User: What surface does this 84-residue minibinder cover on its target, an ImmA/IrrE family metallo-endopeptidase from the Bacillus cereus group?

Target: MCRWIDLKIQHLITKYGTADPFELACALNITIVPSYSAKIFGLFTTYKRVKMIHIYDELSEEMKRFICAHELGHAILHPEVNTPFMRENTLLSTEKIEVQANYFATKLLLSEQDFSKYQTKAQVLMTCGIPPEMQRFLK

Starting binder: NRYEALRKLFLDMFGNNPEFIKEVRRAKMIAAKDAGEIESFDEDDEDFEVDKEDFEEAFEENFGPGSLEYLSKDDLKLLDELNQ

Folding the sequences together gives this model.
């Protein structure tokens, strides 16, 4: 999909020694703030140079992790744009910046493990806690 | 539509989310220190109140100039109540 995004991910992992999106957020001085509105799963915001990722508190831990990675993608790739993660609409979005953030999240989370060529795309995504809609980013 | 969802999220955060309010207050204090208006701050210092103007500034910073036009009359009334 996007080689420049792959390079950004590789750089982050090398620089901070982790691929965990919560640890990366901490390293980047981004505060995780719980959200209580079910209409928006995640959002990256700034105010007076303080950076926040808002995550809907009632999500499963796996989905919270994906949402954190997605919003981190916005923080890294689109620092001047703030768009909400609106459930299925964002998972299936064809808008360039949302596709890039979903790609970033998927590739970041996949980087934590090696996979056999005999595993299906669905098995790979399930193992990493990645939504099945992200199959489009796997070869 | 996403502007309606964003508006409701921000209003809920400013009205009902103490973790968010703490971060907004911290941001204000950091900015005041960086501008030389204060020398230091205690994160528990509540003298830096969060009000309607902070909401409006934060909303436009994140969603662009003119984004406040997406607020309804009911939304504006709720914002006025934050200044009580």

Expert: It covers the target's strands carrying Met52, His54 and Tyr47, the Lys48–Arg49 turn, and loops around Ile40 and Pro84. All structures and effects here are predictions, with no binding measurements behind them. Each round modifies the reference, the best binder so far, which is initially the starting sequence.

User: Round 1 is K28P+D34A, in helix 2. Binder Lys28 rests against target Lys48, and Asp34 forms a salt bridge with target Arg49. What happens?

Expert: The pair is predicted to be very harmful, leaving no reliable binding pose. Proline may disrupt the helix, while alanine cannot pair with arginine.

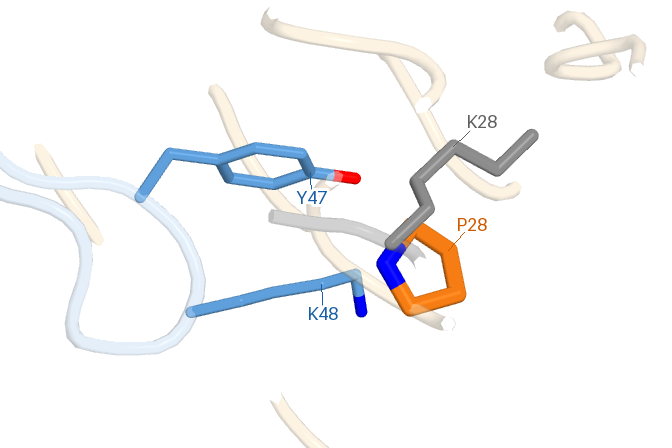
K28P overlaid on the earlier pose near target Tyr47 and Lys48, with the old side chain gray, the new one orange and target residues blue. Each close-up shows one of several predicted models, with close polar atoms joined by dashes; a bond that most other predictions lack is treated as absent in the text.

User: Round 2 is N17F+E23D+N62L. Binder Asn17 and Asn62 hydrogen-bond to the target backbone at Pro34 and Thr46, and Glu23 touches target Thr31 and Met52.

Expert: This is predicted to be very harmful, and the placement becomes uncertain. Neither hydrophobic replacement can make asparagine's side-chain hydrogen bonds, a possible cause.

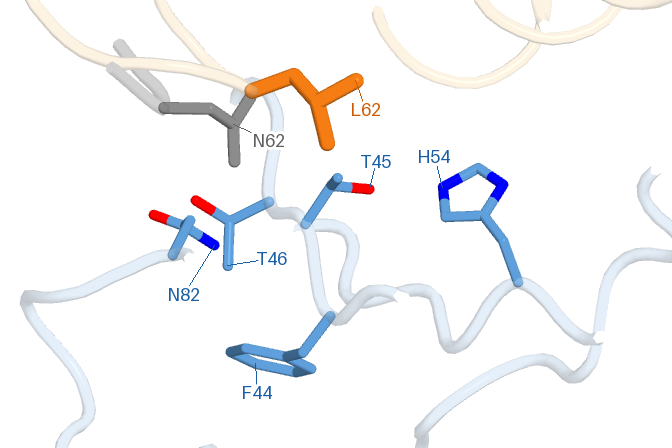
N62L overlaid on the earlier pose near target Thr45, Thr46 and Asn82.

User: What about R2Y+K28R in round 3? Binder Arg2 grazes the target's Pro84 loop, and Lys28 meets target Lys48.

Expert: The prediction is harmful, with no dependable pose. Position 28 keeps its charge and position 2 is peripheral, so the contacts offer little explanation.

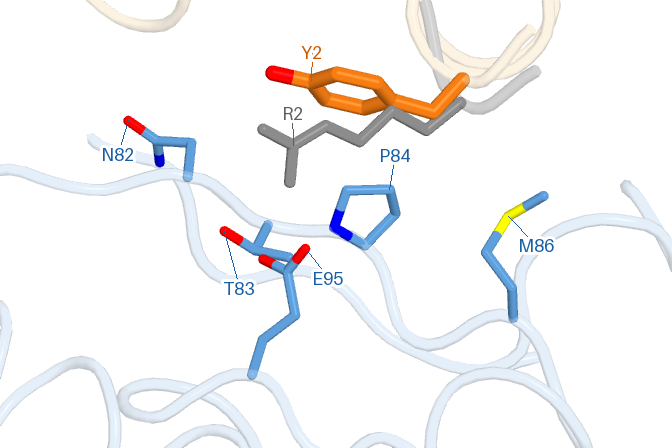
R2Y near target Thr83, Pro84 and Met86.

User: Round 4 is N17D+K52E+L78Y. Binder Asn17 bonds to target Pro34's backbone, while Lys52 and Leu78 make no lasting contact.

Expert: These are predicted to be helpful and become the reference. The pose shifts, and Tyr78 in helix 5 lies against target Lys39, Met86 and Arg87, hydrogen-bonding to Lys39's backbone. Asp17 only brushes the target and Glu52 stays clear. Tyrosine's reach and hydroxyl plausibly contribute, though it is not tested alone.

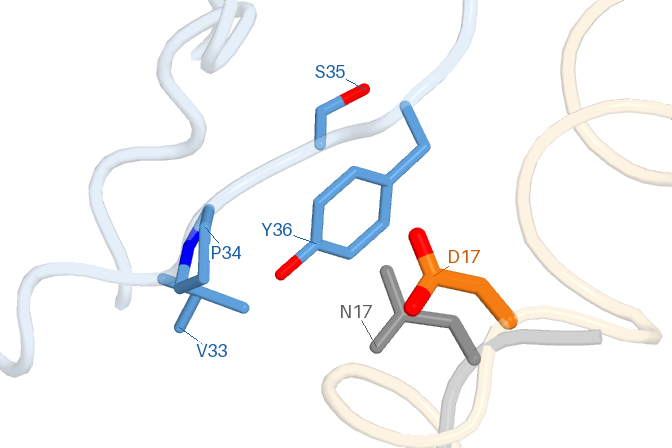
N17D near target Pro34, Ser35 and Tyr36.

User: Round 5 is F14L+D34E. Binder Phe14 sits against target Leu43 and His54, and Asp34 now just skims target Arg49.

Expert: The pair is predicted to be harmless but brings no gain, so the reference stays. Glu34 makes a salt bridge with Arg49, while Leu14 keeps only His54. Gain and loss may cancel.

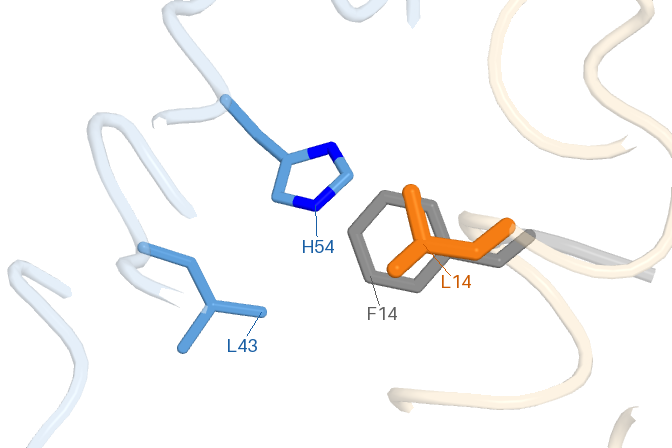
F14L near target Leu43 and His54.

User: And A31M+D54L in round 6? Binder Ala31 and Asp54 lightly touch target Lys48 and Tyr47, respectively.

Expert: They are predicted to be very harmful. Both new side chains pack against those neighbors, but binder Arg26 loses target Thr31 and Val50, and Lys28 loses target Lys48. The added bulk may unseat helix 2.

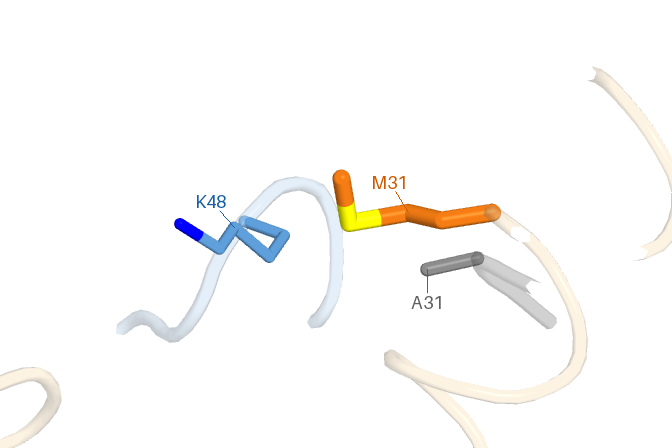
A31M beside target Lys48.

User: Round 7 is F10K+I30M+Y78R. Binder Phe10 contacts target Leu43, Ile30 grazes target Val50, and Tyr78 spans target Lys39, Met86 and Arg87.

Expert: A very harmful effect is predicted, without a credible pose. Lysine puts charge at a hydrophobic contact, and arginine may repel the target's Lys39 and Arg87.

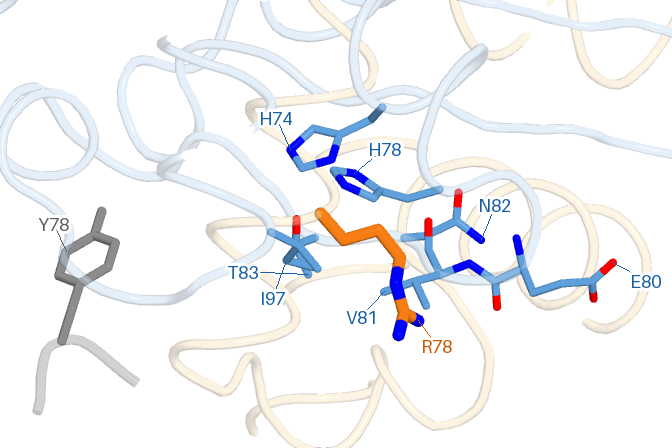
Y78R overlaid on the earlier pose, with target His78, Val81, Asn82 and Thr83.

User: Round 8 is E23R+D54E. Binder Glu23 lies on target Met52, and Asp54 is at the edge of target Tyr47.

Expert: This combination is predicted to be very harmful, with no settled placement. A long, positive arginine may suit the Met52 patch poorly, though Glu54 could share responsibility.

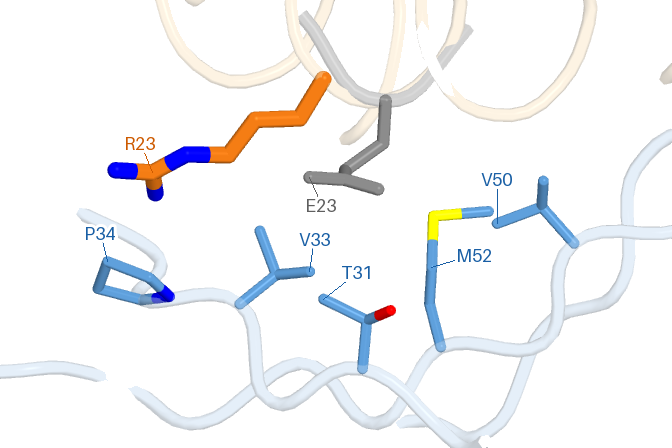
E23R overlaid on the earlier pose near target Thr31, Val33 and Met52.

User: Round 9 is E57S+E61A+S72T+D75H. Binder Glu57 and Glu61 engage target Tyr47 and Lys48, Ser72 brushes target Ser93 and Glu95, and Asp75 touches target Met86.

Expert: The set is predicted to be very harmful and gives no trustworthy pose. Removing both helix 3 glutamates likely sacrifices their hydrogen bonds and the salt bridge to Lys48.

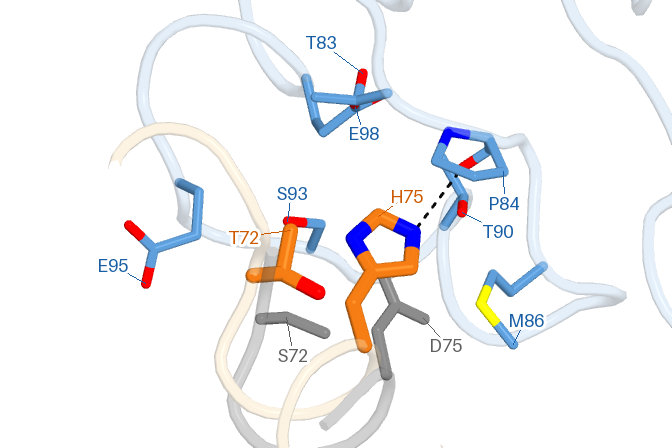
D75H and S72T near target Met86, Ser93 and Glu95.

User: How does R2A+L71F fare in round 10? Binder Arg2 is now off the target, and Leu71 rests on target Pro84 and Met86.

Expert: It is predicted to be helpful and is carried forward. Ala2 makes no contact, while Phe71 keeps both partners and adds target Thr83. Its broad ring may cover this loop better, although a few other contacts lapse.

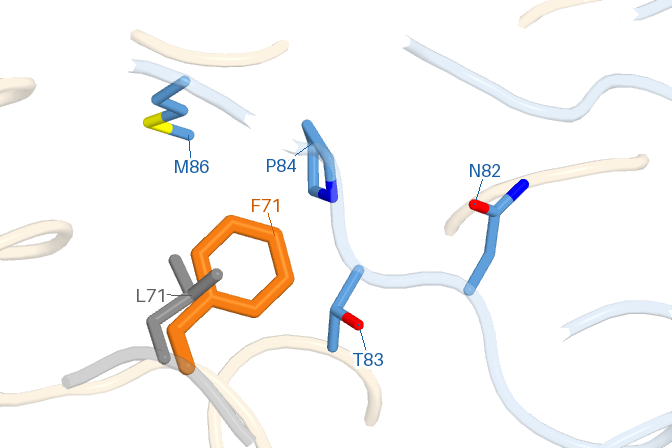
L71F near target Thr83, Pro84 and Met86.

User: Round 11 is E23Y+R26M. Binder Glu23 meets target Met52, while Arg26 hydrogen-bonds to target Thr31 and touches Val50.

Expert: Here the predicted effect is harmful. Tyr23 spreads over target Thr31, Val33 and Met52, but Met26 loses contact. The extra packing may not repay the lost hydrogen bond.

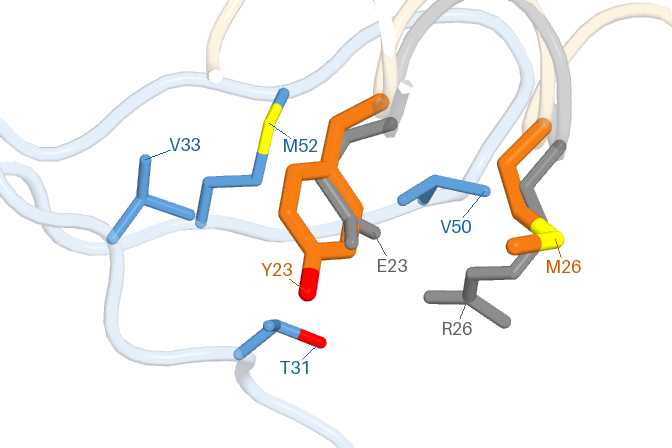
E23Y and R26M near target Thr31, Val33, Val50 and Met52.

User: Round 12 is F14L+D17M+R26F+A27M. On the target, Phe14 touches Leu43 and His54, Asp17 skims Pro34 through Tyr36, Arg26 bonds to Thr31, and Ala27 fits against Tyr47 and Val50.

Expert: Together they are predicted to be very harmful. The binder shifts, putting Met17 on target Val33, Met52 and His54, Phe26 on target Arg49, and Met27 on target Tyr47 and Lys48. Larger hydrophobic groups at 17 and 27 may force a poorer fit.

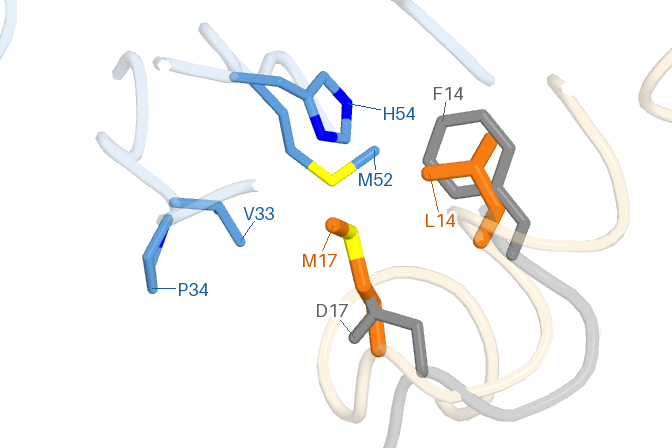
D17M and F14L near target Val33, Met52 and His54, with the old binder overlaid on the new pose.

User: Round 13 is F20Q+F63S+F71H+L79W. Binder Phe20 covers target Met52 and His54, while Phe63, Phe71 and Leu79 line the target loop from Asn82 to Met86.

Expert: The outcome is predicted to be very harmful, with no convincing pose. Making three phenylalanines polar probably weakens both the interface and the binder's core.

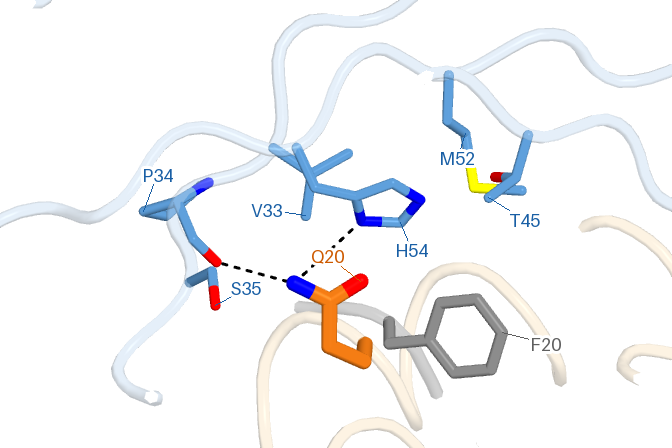
F20Q near target Met52 and His54.

User: What of E23V+V24I+Y78L in round 14? Binder Glu23 touches target Met52, Val24 touches target Tyr47, and Tyr78 bonds to target Lys39's backbone.

Expert: These are predicted to be harmful. Val23 and Ile24 keep their partners, but Leu78 contacts only target Met86 and Arg87. Losing Lys39 is a likely cost, consistent with round 4.

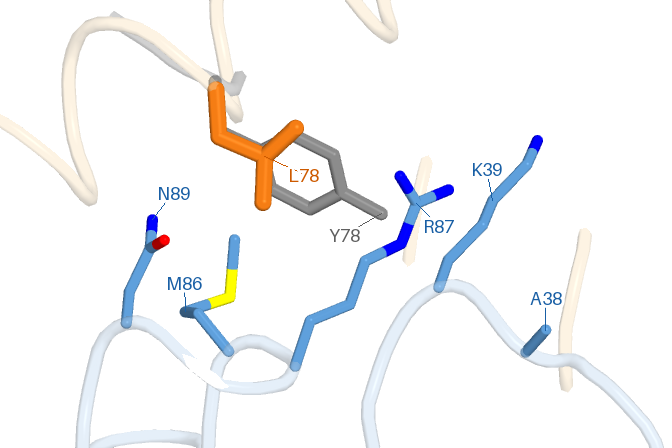
Y78L near target Lys39, Met86 and Arg87.

User: Round 15 is L6F+E57D+D75I. Binder Leu6 grazes target Met86, Asp75 rests on it, and Glu57 links target Tyr47 and Lys48.

Expert: The trio is predicted to be very harmful, and no pose is well supported. Aspartate may fall short of Lys48, and the other changes may crowd Met86.

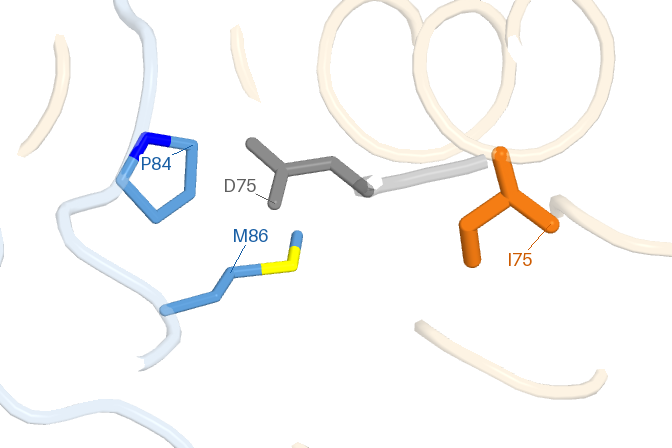
D75I overlaid on the earlier pose near target Pro84 and Met86.

User: Round 16 is M29L+E57D+E61R+D74A. Binder Met29 has no stable partner, Glu57 and Glu61 hold target Tyr47 and Lys48, and Asp74 makes a backbone hydrogen bond with target Arg87.

Expert: They are predicted to be harmful. Asp57 keeps Tyr47 but loses the salt bridge, Arg61 brings positive charge near Lys48, and Ala74 loses the Arg87 bond. This suggests Lys48 prefers acidic partners with enough reach.

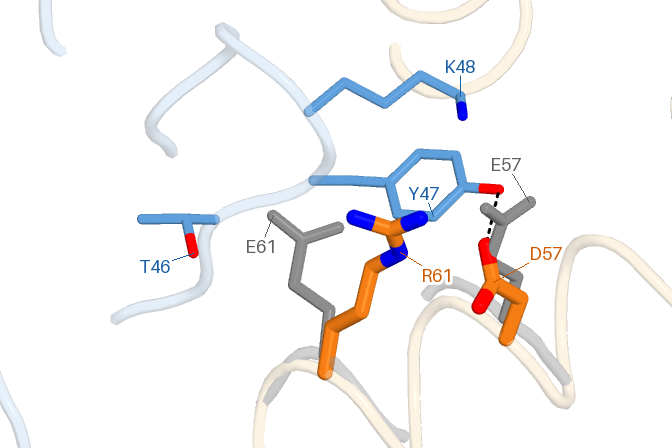
E61R and E57D near target Tyr47 and Lys48.

User: Round 17 is L6D+E23D+Y70V+D74E. On the target, Leu6 brushes Met86, Glu23 meets Met52, Tyr70 covers Val81 and Ile97, and Asp74 bonds with Arg87.

Expert: Very harmful is the prediction, with the pose left unresolved. Shortening positions 23 and 70 may remove packing, and Asp6 adds charge where a hydrophobic group sat.

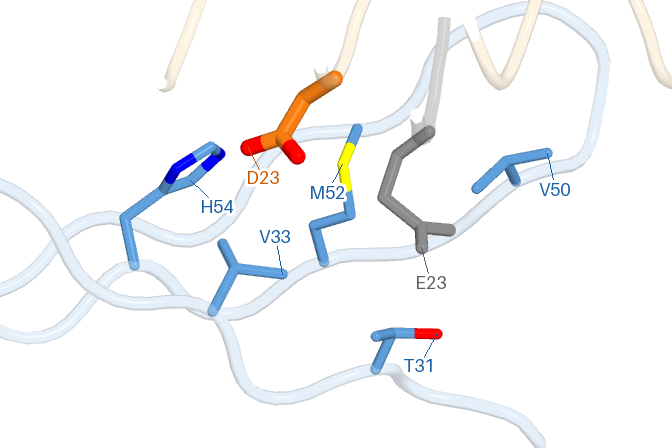
E23D near target Thr31, Val33 and Met52.

User: Round 18 is K8R+M13E+F14L+E23Q. Binder Lys8 is off the interface, Met13 touches target Ser37 and Ile40, Phe14 touches target Leu43 and His54, and Glu23 touches target Met52.

Expert: This set is predicted to be helpful and becomes the reference. Glu13 hydrogen-bonds to target Ser37 and forms a salt bridge with Lys39, while binder Asp17 gains bonds to target Ser35 and Tyr36's backbone. Gln23 adds target Thr31, Leu14 makes only light contact, and Arg8 none. The polar network is a plausible reason, though no change is isolated.

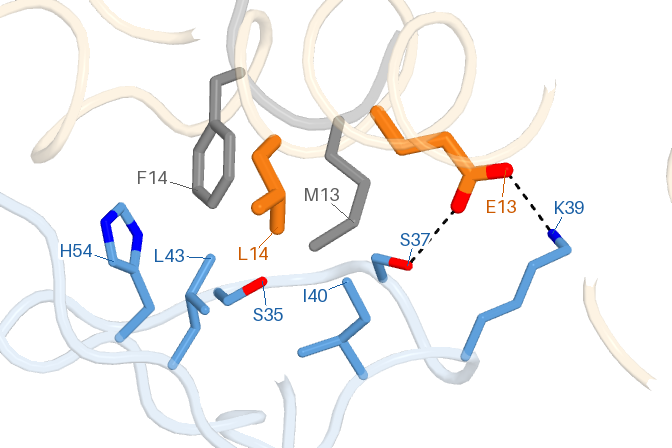
M13E and F14L near target Ser37, Lys39, Ile40 and Leu43.

User: Round 19 is N62Q+F71L. Binder Asn62 hydrogen-bonds to target Asn82 and Thr46's backbone, and Phe71 lies on target Thr83 and Pro84.

Expert: The pair is predicted to be very harmful. Gln62 keeps bonds to both partners but loses a backbone bond with Asn82, Leu71 loses Pro84, and binder Asp17 lets go of target Ser35. Leucine was tolerated in earlier references, so the longer glutamine may contribute, but the contacts do not fully explain so large a drop.

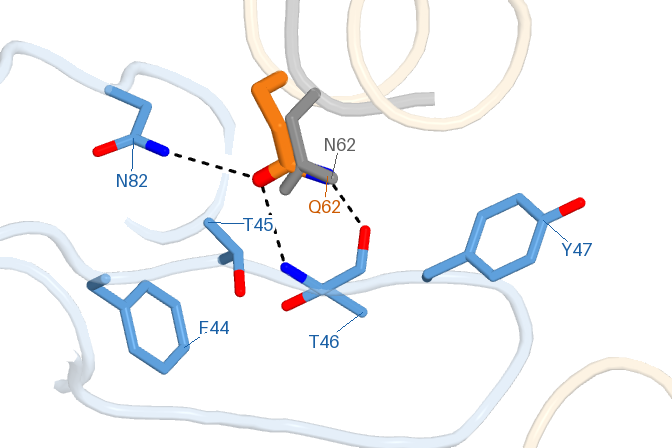
N62Q near target Thr45, Thr46 and Asn82.

User: Which design is best overall, and what does this target want?

Expert: The round 18 design, carrying R2A+K8R+M13E+F14L+N17D+E23Q+K52E+L71F+L78Y, is predicted to be far better than the start, with a confidently modelled interface.

Final binder: NAYEALRRLFLDELGNDPEFIKQVRRAKMIAAKDAGEIESFDEDDEDFEVDEEDFEEAFEENFGPGSLEYFSKDDLKYLDELNQ

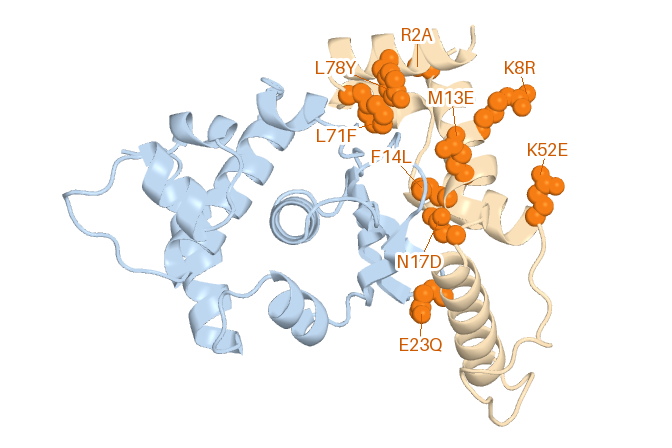
The final complex, with the target pale blue, the binder pale orange and side chains that differ from the start as orange spheres.

The predictions favor acidic binder residues facing the target's lysines: Glu13 at Lys39, and Glu57 and Glu61 at Tyr47 and Lys48. They favor short polar side chains for hydrogen bonding, with Asp17 at target Ser35 and Tyr36, and Asn62 between target Thr46 and Asn82.

Aromatic binder residues supply much of the packing: Phe20 on target Met52 and His54, Phe63 and Phe71 along target Asn82 to Pro84, Tyr70 on target Val81 and Ile97, and Tyr78 across target Lys39, Met86 and Arg87. Binder position 23 accepts glutamine or glutamate, while 27 and 31 seem best kept small.

Since every round combines changes, these preferences are inferences. The predictions argue against proline within helix 2, positive charge facing the target's basic residues, polar replacements for the contacting aromatics, and hydrophobic bulk that costs existing hydrogen bonds.